# Design review: a helical minibinder for a Roseateles acyl-CoA thioesterase

The binder covered a largely nonpolar surface of a Roseateles acyl-CoA thioesterase, spanning a helix, neighboring strands and the loops beside them. It was a 65-residue minibinder that presented two helices to this surface. Every structure and outcome here was computed, and nothing was measured.

Target sequence: MRTPQASIAALDWTRTVAALPPGELHRTELIVPSLANHYGTLFAPEGLAMLGRVAYLTAAQHSVQPVVMASAGEIDFLVPVPVGALLHLHGRVTRIGASSLTVQVHAAIDEDAGASFREALRGSFELVAVDAEGRPVRLRLREGREGREGREGREGRQGVSAAAESELPYRPLGDPPAVAS

Starting binder: MSERDKRRILRFLRRQLRKRAIRYLFYEQLIANGYASPRIIRELRRIYREMNEIFEDYWEVKRSS

A model of the two together, with the target as the first chain:
């Protein structure tokens, strides 16, 4: 029986990428001094960027369309992450809607060469499938993904996409913001 | 400080951090997808500083008794 929250044990931090179920992603980050403040702990934006990149990549593995970050839900900072830490990030799709996916990402410090782990950050993210103009579209899953989360598409509402958009400064896009170098 | 006041302050700081995190991650994704501009980079730098300031306040309050 699962707890109301995903546990570290449920994520099995000892698994390699090759051993993960389809649609889950594992990434390891070494925390170098350039990512940390002068107290030797990871800057919050750097940790959030790591969570967000894993969330994006996890969602992109499910969707044949491009995905964009629509909202961030619960984000927790549990313990500071020191310089020199190996931070393990694990992303998993927890819900599939009509046009969106929810991705849960957990990050844990490897405290003793794989002998113990301490969860340090976690976040929940909504990603929306979009067309070439950046408008939300009905999500189409990559081959082999629909079996795990297939029922979500029938029960997802178009309102899920609209609700996600209303919770963020992000608006339905005709075009992406201009790129400049 | 009472435990009720502490919870209220932490909730406020978490909300302030969440608002900025959404914008930071959106711009980060734009850059990752090739949509970088001097304006986007300036906004990222500003948000980066603000998030760190809020984060320091958050830990300070969380440690207080």
């Amino acid at each position: 029986m699962r707890t109301p929250q995903a546990s570290i044990a449920a994520l099995d931090w000892t698994r390699t990428v090759a051993a993960l179920p389809p649609g889950e992603l594992h990434r390891t980050e070494l925390i170098v001094p350039s990512l940390a403040n002068h107290y030797g702990t990871l800057f919050a934006p750097e940790g959030l960027a790591m969570l967000g990149r894993v969330a994006y990549l996890t969602a992109a593995q499910h969707s044949v369309q491009p995905v964009v970050m629509a909202s961030a839900g619960e984000i927790d900072f549990l313990v500071p992450v020191p310089v020199g830490a190996l931070l393990h990030l694990h992303g998993r799709v927890t819900r599939i809607g009509a046009s969106s996916l929810t991705v849960q990402v957990h990050a844990a410090i490897d405290e003793d060469a794989g002998a113990s782990f301490r969860e340090a950050l976690r976040g929940s993210f909504e990603l929306v499938a979009v067309d070439a103009e950046g408008r939300p579209v009905r999500l189409r899953l990559r081959e082999g993904r629909e079996g795990r989360e297939g029922r979500e598409g029938r029960e997802g509402r178009q309102g899920v996409s609209a609700a996600a958009e209303s919770e963020l400064p992000y608006r339905p896009l005709g075009d992406p913001p201009a790129v400049a170098s | 400080m009472s435990e009720r006041d502490k919870r209220r302050i932490l909730r406020f700081l978490r909300r302030q951090l969440r608002k900025r995190a959404i914008r930071y991650l959106f711009y980060e994704q734009l850059i990752a997808n090739g949509y970088a501009s001097p304006r986007i980079i300036r906004e990222l730098r500003r948000i980066y500083r603000e998030m760190n300031e809020i984060f320091e306040d958050y830990w300070e309050v969380k440690r207080s008794s």

Binder helix 1 lay across target L48, A72 and F125, while helix 2 ran from target F43 and P45 to F77 and P80. Each step changed the incumbent, the best design so far, and was compared with it.

## Step 1: N52E+K62Y

N52E+K62Y ranked worse. In helix 2, N52 had hydrogen-bonded to the backbone of target A44, and K62 to that of target F77. The variant could not be placed reliably, so neither change could be singled out.

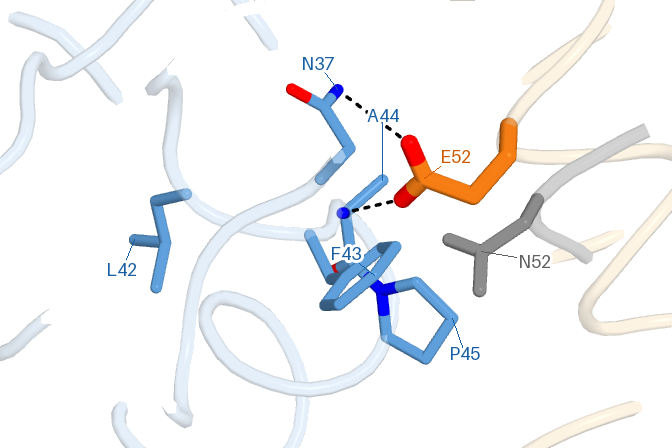
N52E near target F43, A44 and P45, with the old side chain gray, the new one orange and target residues blue. Throughout, dashed lines are the polar contacts of just the one model drawn; a bond that most other predictions lack is treated as absent in the text.

## Step 2: L25S+A36L

L25S+A36L was predicted to impair binding. L25, in helix 1, had rested against target F125, while loop residue A36 had no consistent contact. Small, polar serine may have left that nonpolar spot uncovered, although the variant's placement was too uncertain to tell.

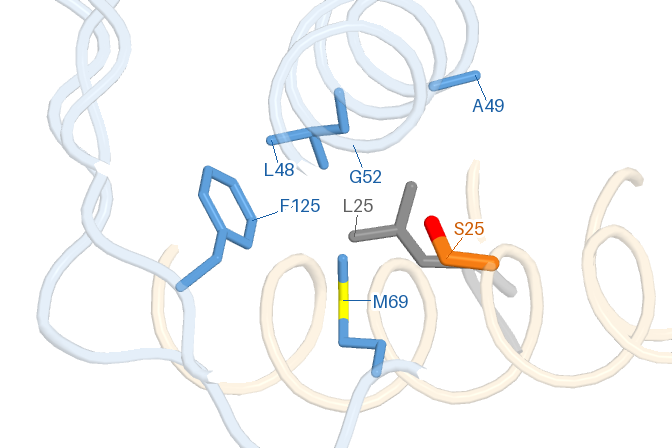
L25S beside target L48, M69 and F125.

## Step 3: R18E+F55L

R18E+F55L ranked about level, and the starting design stayed. R18 had hydrogen-bonded to the backbone of target A72 and G73, and F55 had covered target A44 and F77. With no dependable pose for the variant, the tie went unexplained.

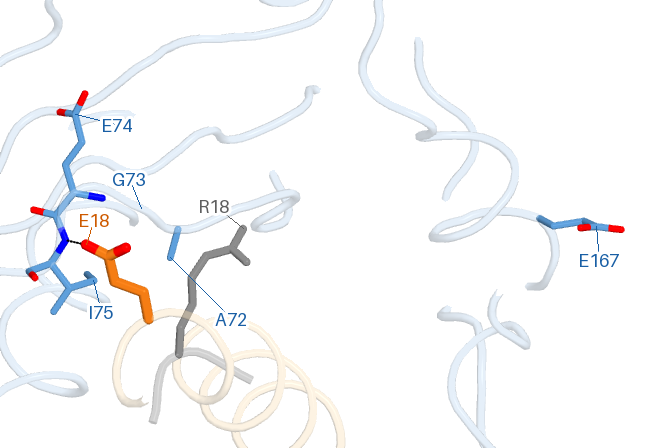
R18E beside target A72, G73 and E74.

## Step 4: E28R+N52E+F55G

E28R+N52E+F55G ranked better and became the incumbent. Binder position 28 traded a salt bridge with target R53 for one with target E46, and also touched A49. E52 kept target F43 but lost P45 and the A44 backbone bond, while G55 only grazed A44. The binder shifted, bringing its R18 into a salt bridge with target E74. The new charge pairs or the room left by glycine may have helped, but no change was isolated.

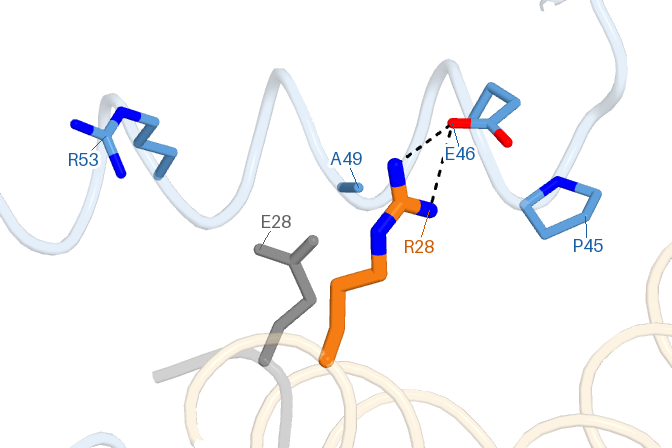
E28R among target E46, A49 and R53.

## Step 5: E52Q+Y58M

E52Q+Y58M ranked far better and was carried forward. Q52 regained target P45 and the hydrogen bond to the A44 backbone, plausibly because an amide can donate a hydrogen bond where a carboxylate cannot. M58 gave up tyrosine's bond to the target F77 backbone but lay against both D76 and F77. The pose moved again, and the credit belonged to the pair.

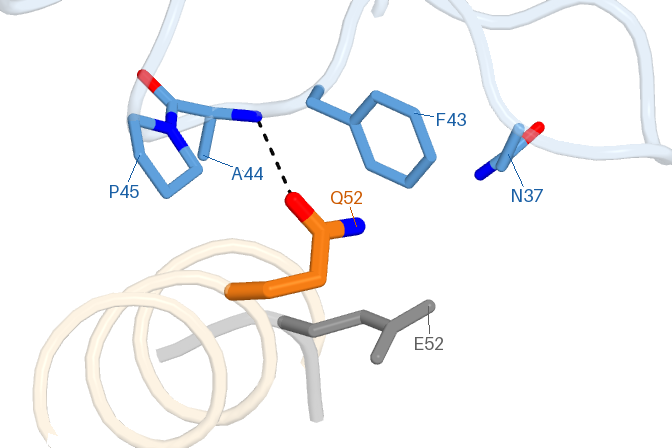
E52Q beside target F43, A44 and P45.

## Step 6: W59E+K62E

W59E+K62E was predicted to impair binding severely. W59 had covered target T41, A44, F77, V79 and P80, and K62 had formed a salt bridge with target D76. No trustworthy pose emerged, but one carboxylate on a nonpolar patch and another near an aspartate were likely liabilities.

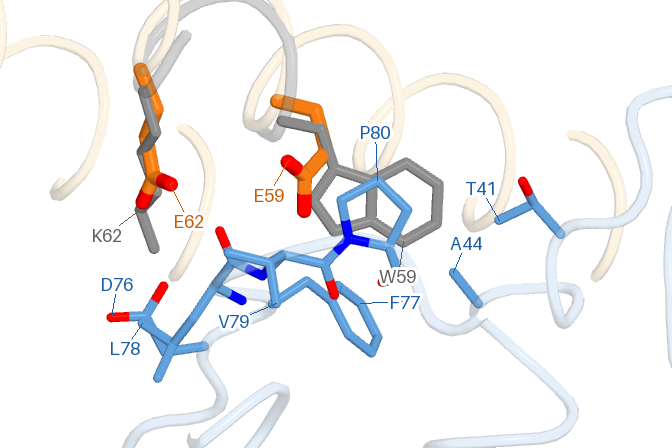
W59E+K62E laid onto the earlier pose, near target D76, F77, V79 and P80.

## Step 7: R14M+F26W+Q29R

R14M+F26W+Q29R ranked far worse. In helix 1, R14 had paired with target D76, F26 had touched target E167 and Y170, and Q29 had lacked a regular partner. Methionine could not keep the salt bridge, which may have mattered, but the unresolved pose left the cause open.

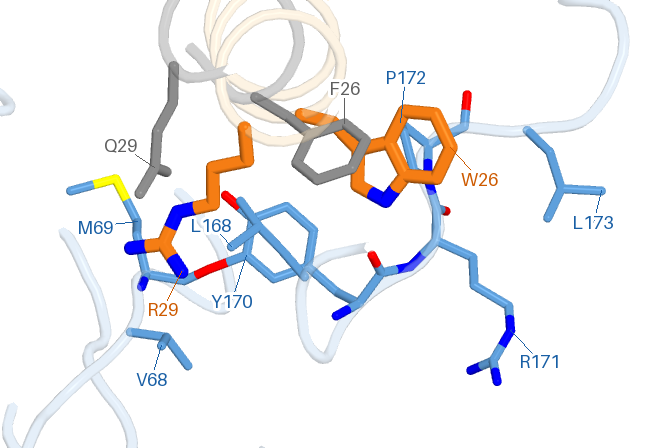
F26W+Q29R laid onto the earlier pose, near target M69, L168 and Y170.

## Step 8: W59I

W59I was predicted to improve binding and gave a new incumbent. Isoleucine let go of target T41 and A44 but retained F77, V79 and P80. This single change suggested that a compact, branched hydrophobe suited the patch better than a broad indole ring.

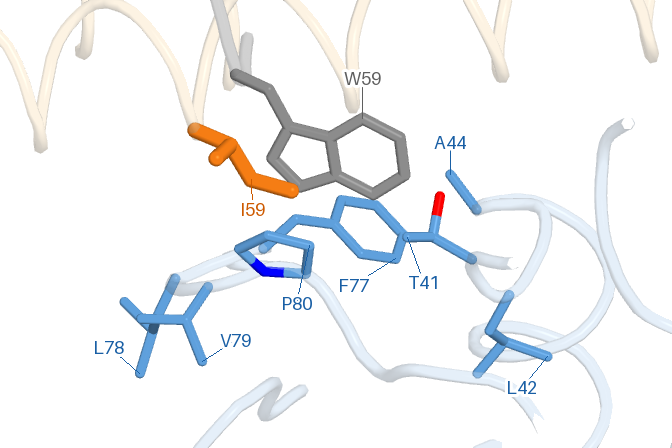
W59I against target F77, V79 and P80.

## Step 9: N33R

N33R left the ranking essentially unchanged and was not kept. N33, in helix 1, had no lasting contact, and arginine only brushed target L168. Binder F26 and Q29 lost touch with target Y170 at no evident cost.

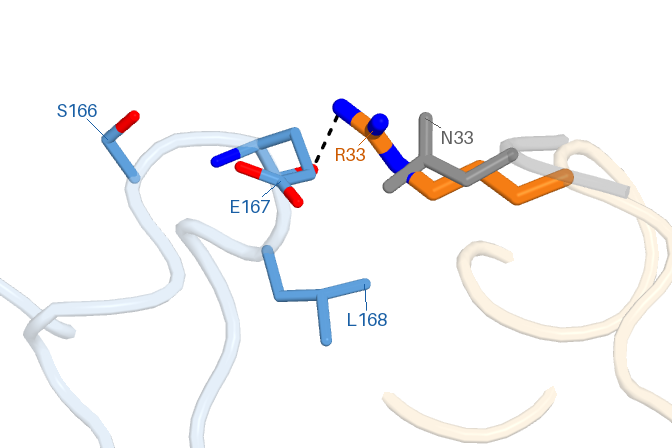
N33R near target E167 and L168.

## Step 10: F26W+Y35R

F26W+Y35R tied with the incumbent, which stayed. Tryptophan kept target P172 and exchanged Y170 and P177 for P176, while binder loop position 35 remained away from the target. The tie suggested that F26W alone had not caused the drop in step 7.

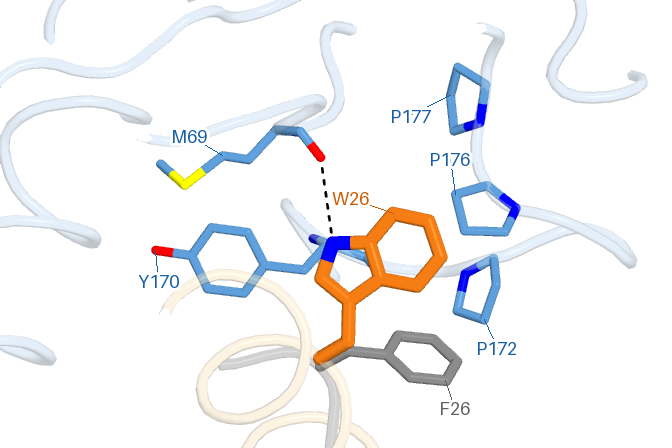
F26W near target Y170, P172, P176 and P177.

## Step 11: L17Y+L30I+N33I

L17Y+L30I+N33I ranked much worse. Y17 kept leucine's contacts with target I75 and F77, reached L48 and hydrogen-bonded to the A44 backbone. Binder positions 30 and 33 had no stable contact before or after. The contacts did not explain the loss; a crowded tyrosine or helix-weakening isoleucines were possible causes.

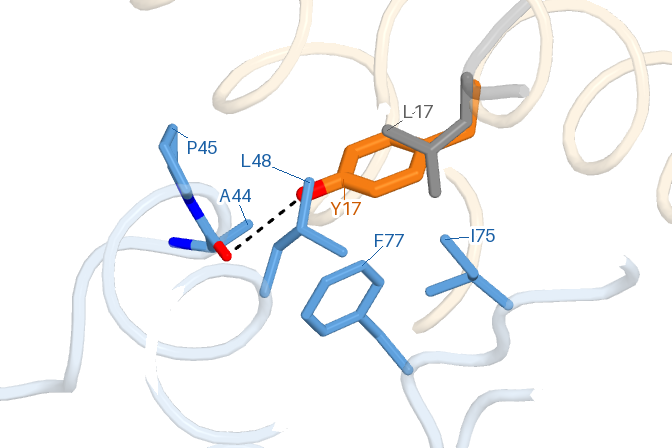
L17Y among target A44, L48, I75 and F77.

## Step 12: M51L+K62Y

M51L+K62Y ranked better and was adopted. L51 covered target P45 and L48 as methionine had. Y62 replaced the salt bridge to target D76 with a hydrogen bond and lay along D76, F77 and L78. That wider coverage may have helped, though it was not tested apart from M51L. The gain came despite binder R14 approaching the like charge of target R122.

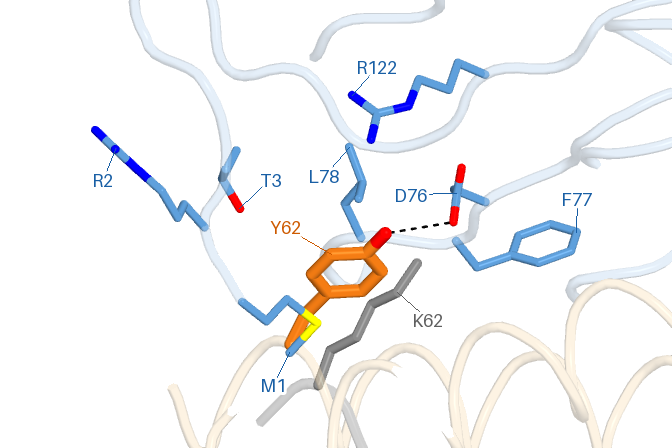
K62Y beside target D76, F77 and L78.

## Step 13: Y24F

Y24F made no clear difference to predicted binding and was dropped. The ring still met target P45 and L48 in a shifted pose, but the hydrogen bond to the P45 backbone went with the hydroxyl. That bond appeared dispensable.

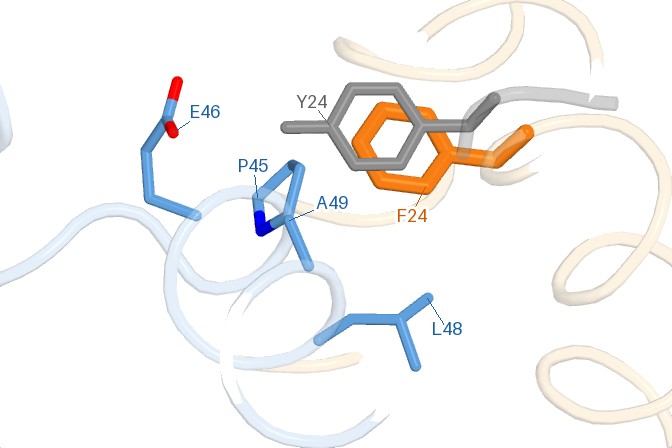
Y24F beside target P45 and L48.

## Step 14: I22M+F26E

I22M+F26E ranked about the same, leaving the incumbent in place. M22 added target A70 to isoleucine's contacts with M69, S71 and A72. E26 left target P176 and P177 for Y170. Both helix 1 sites seemed tolerant, unless the effects cancelled.

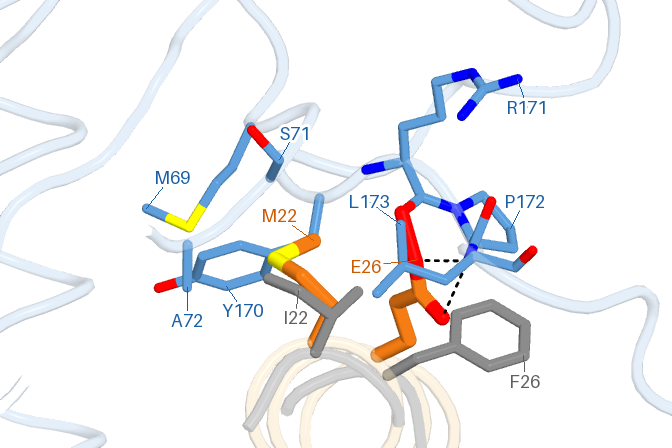
I22M+F26E near target M69, S71, A72 and Y170.

## Step 15: G55V+Y62L

G55V+Y62L was predicted to impair binding sharply. V55 pressed on target A44 and F77, which glycine had hardly reached, and the binder moved. L62 kept target L78 but lost F77 and the hydrogen bond to D76. Crowding at 55 in this pose, reduced coverage at 62, or both could have been responsible.

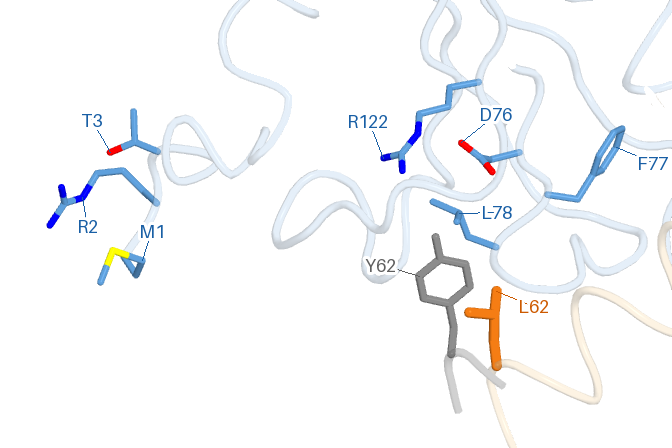
Y62L beside target D76, F77 and L78.

## Step 16: F26E+Y48E

F26E+Y48E ranked on a par with the incumbent and was not retained. E26 had no persistent contact. Binder E48, in helix 2, still touched target F43 and P45 in a shifted pose but lost tyrosine's hydrogen bond to E46. Neither aromatic ring appeared essential.

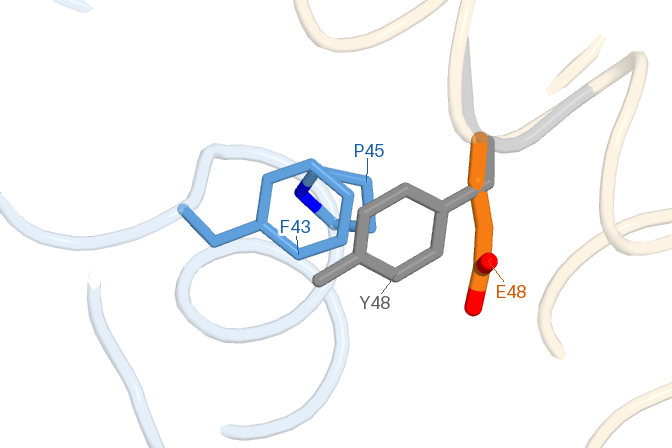
Y48E near target F43 and P45, with the old binder laid onto the new pose.

## The best design

The design from step 12 was the best overall, ranking far better than the start with a confidently predicted interface. It carried E28R+M51L+N52Q+F55G+Y58M+W59I+K62Y.

Final binder: MSERDKRRILRFLRRQLRKRAIRYLFYRQLIANGYASPRIIRELRRIYRELQEIGEDMIEVYRSS

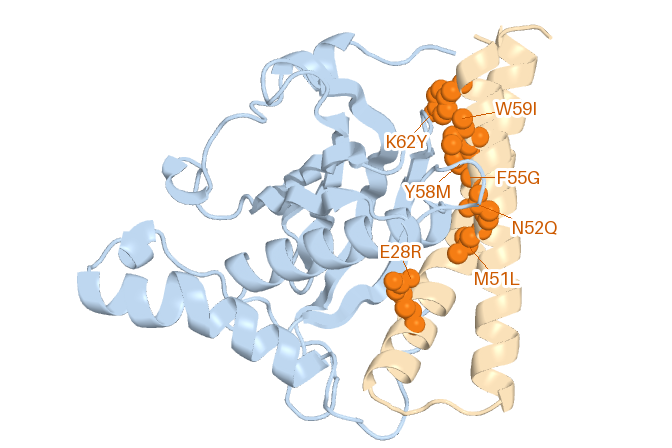
The final complex, with the target pale blue, the binder pale orange and side chains that differ from the start as orange spheres.

## What this target wants

The predictions favored nonpolar coverage of two neighboring patches. Around target F77, binder L17, M58, I59 and Y62 carried the interface, with isoleucine preferred over tryptophan at 59. Around target P45 and L48, the binder used A21, L25, L51 and an aromatic ring at 24.

The favored polar partners were an amide at binder 52 for the target A44 backbone, R28 for target E46, R14 for target E74 and D76, and the Y62 hydroxyl for D76. Glycine at 55 accompanied them. These preferences were tentative, since they came from grouped changes.

The predictions argued against acids at 59 and 62 together, and against valine at 55 with leucine at 62. Serine at 25, tyrosine at 17 and methionine at 14 appeared only in losing combinations. Reshuffling contacts with the target loop from L168 to P177 brought no predicted gain.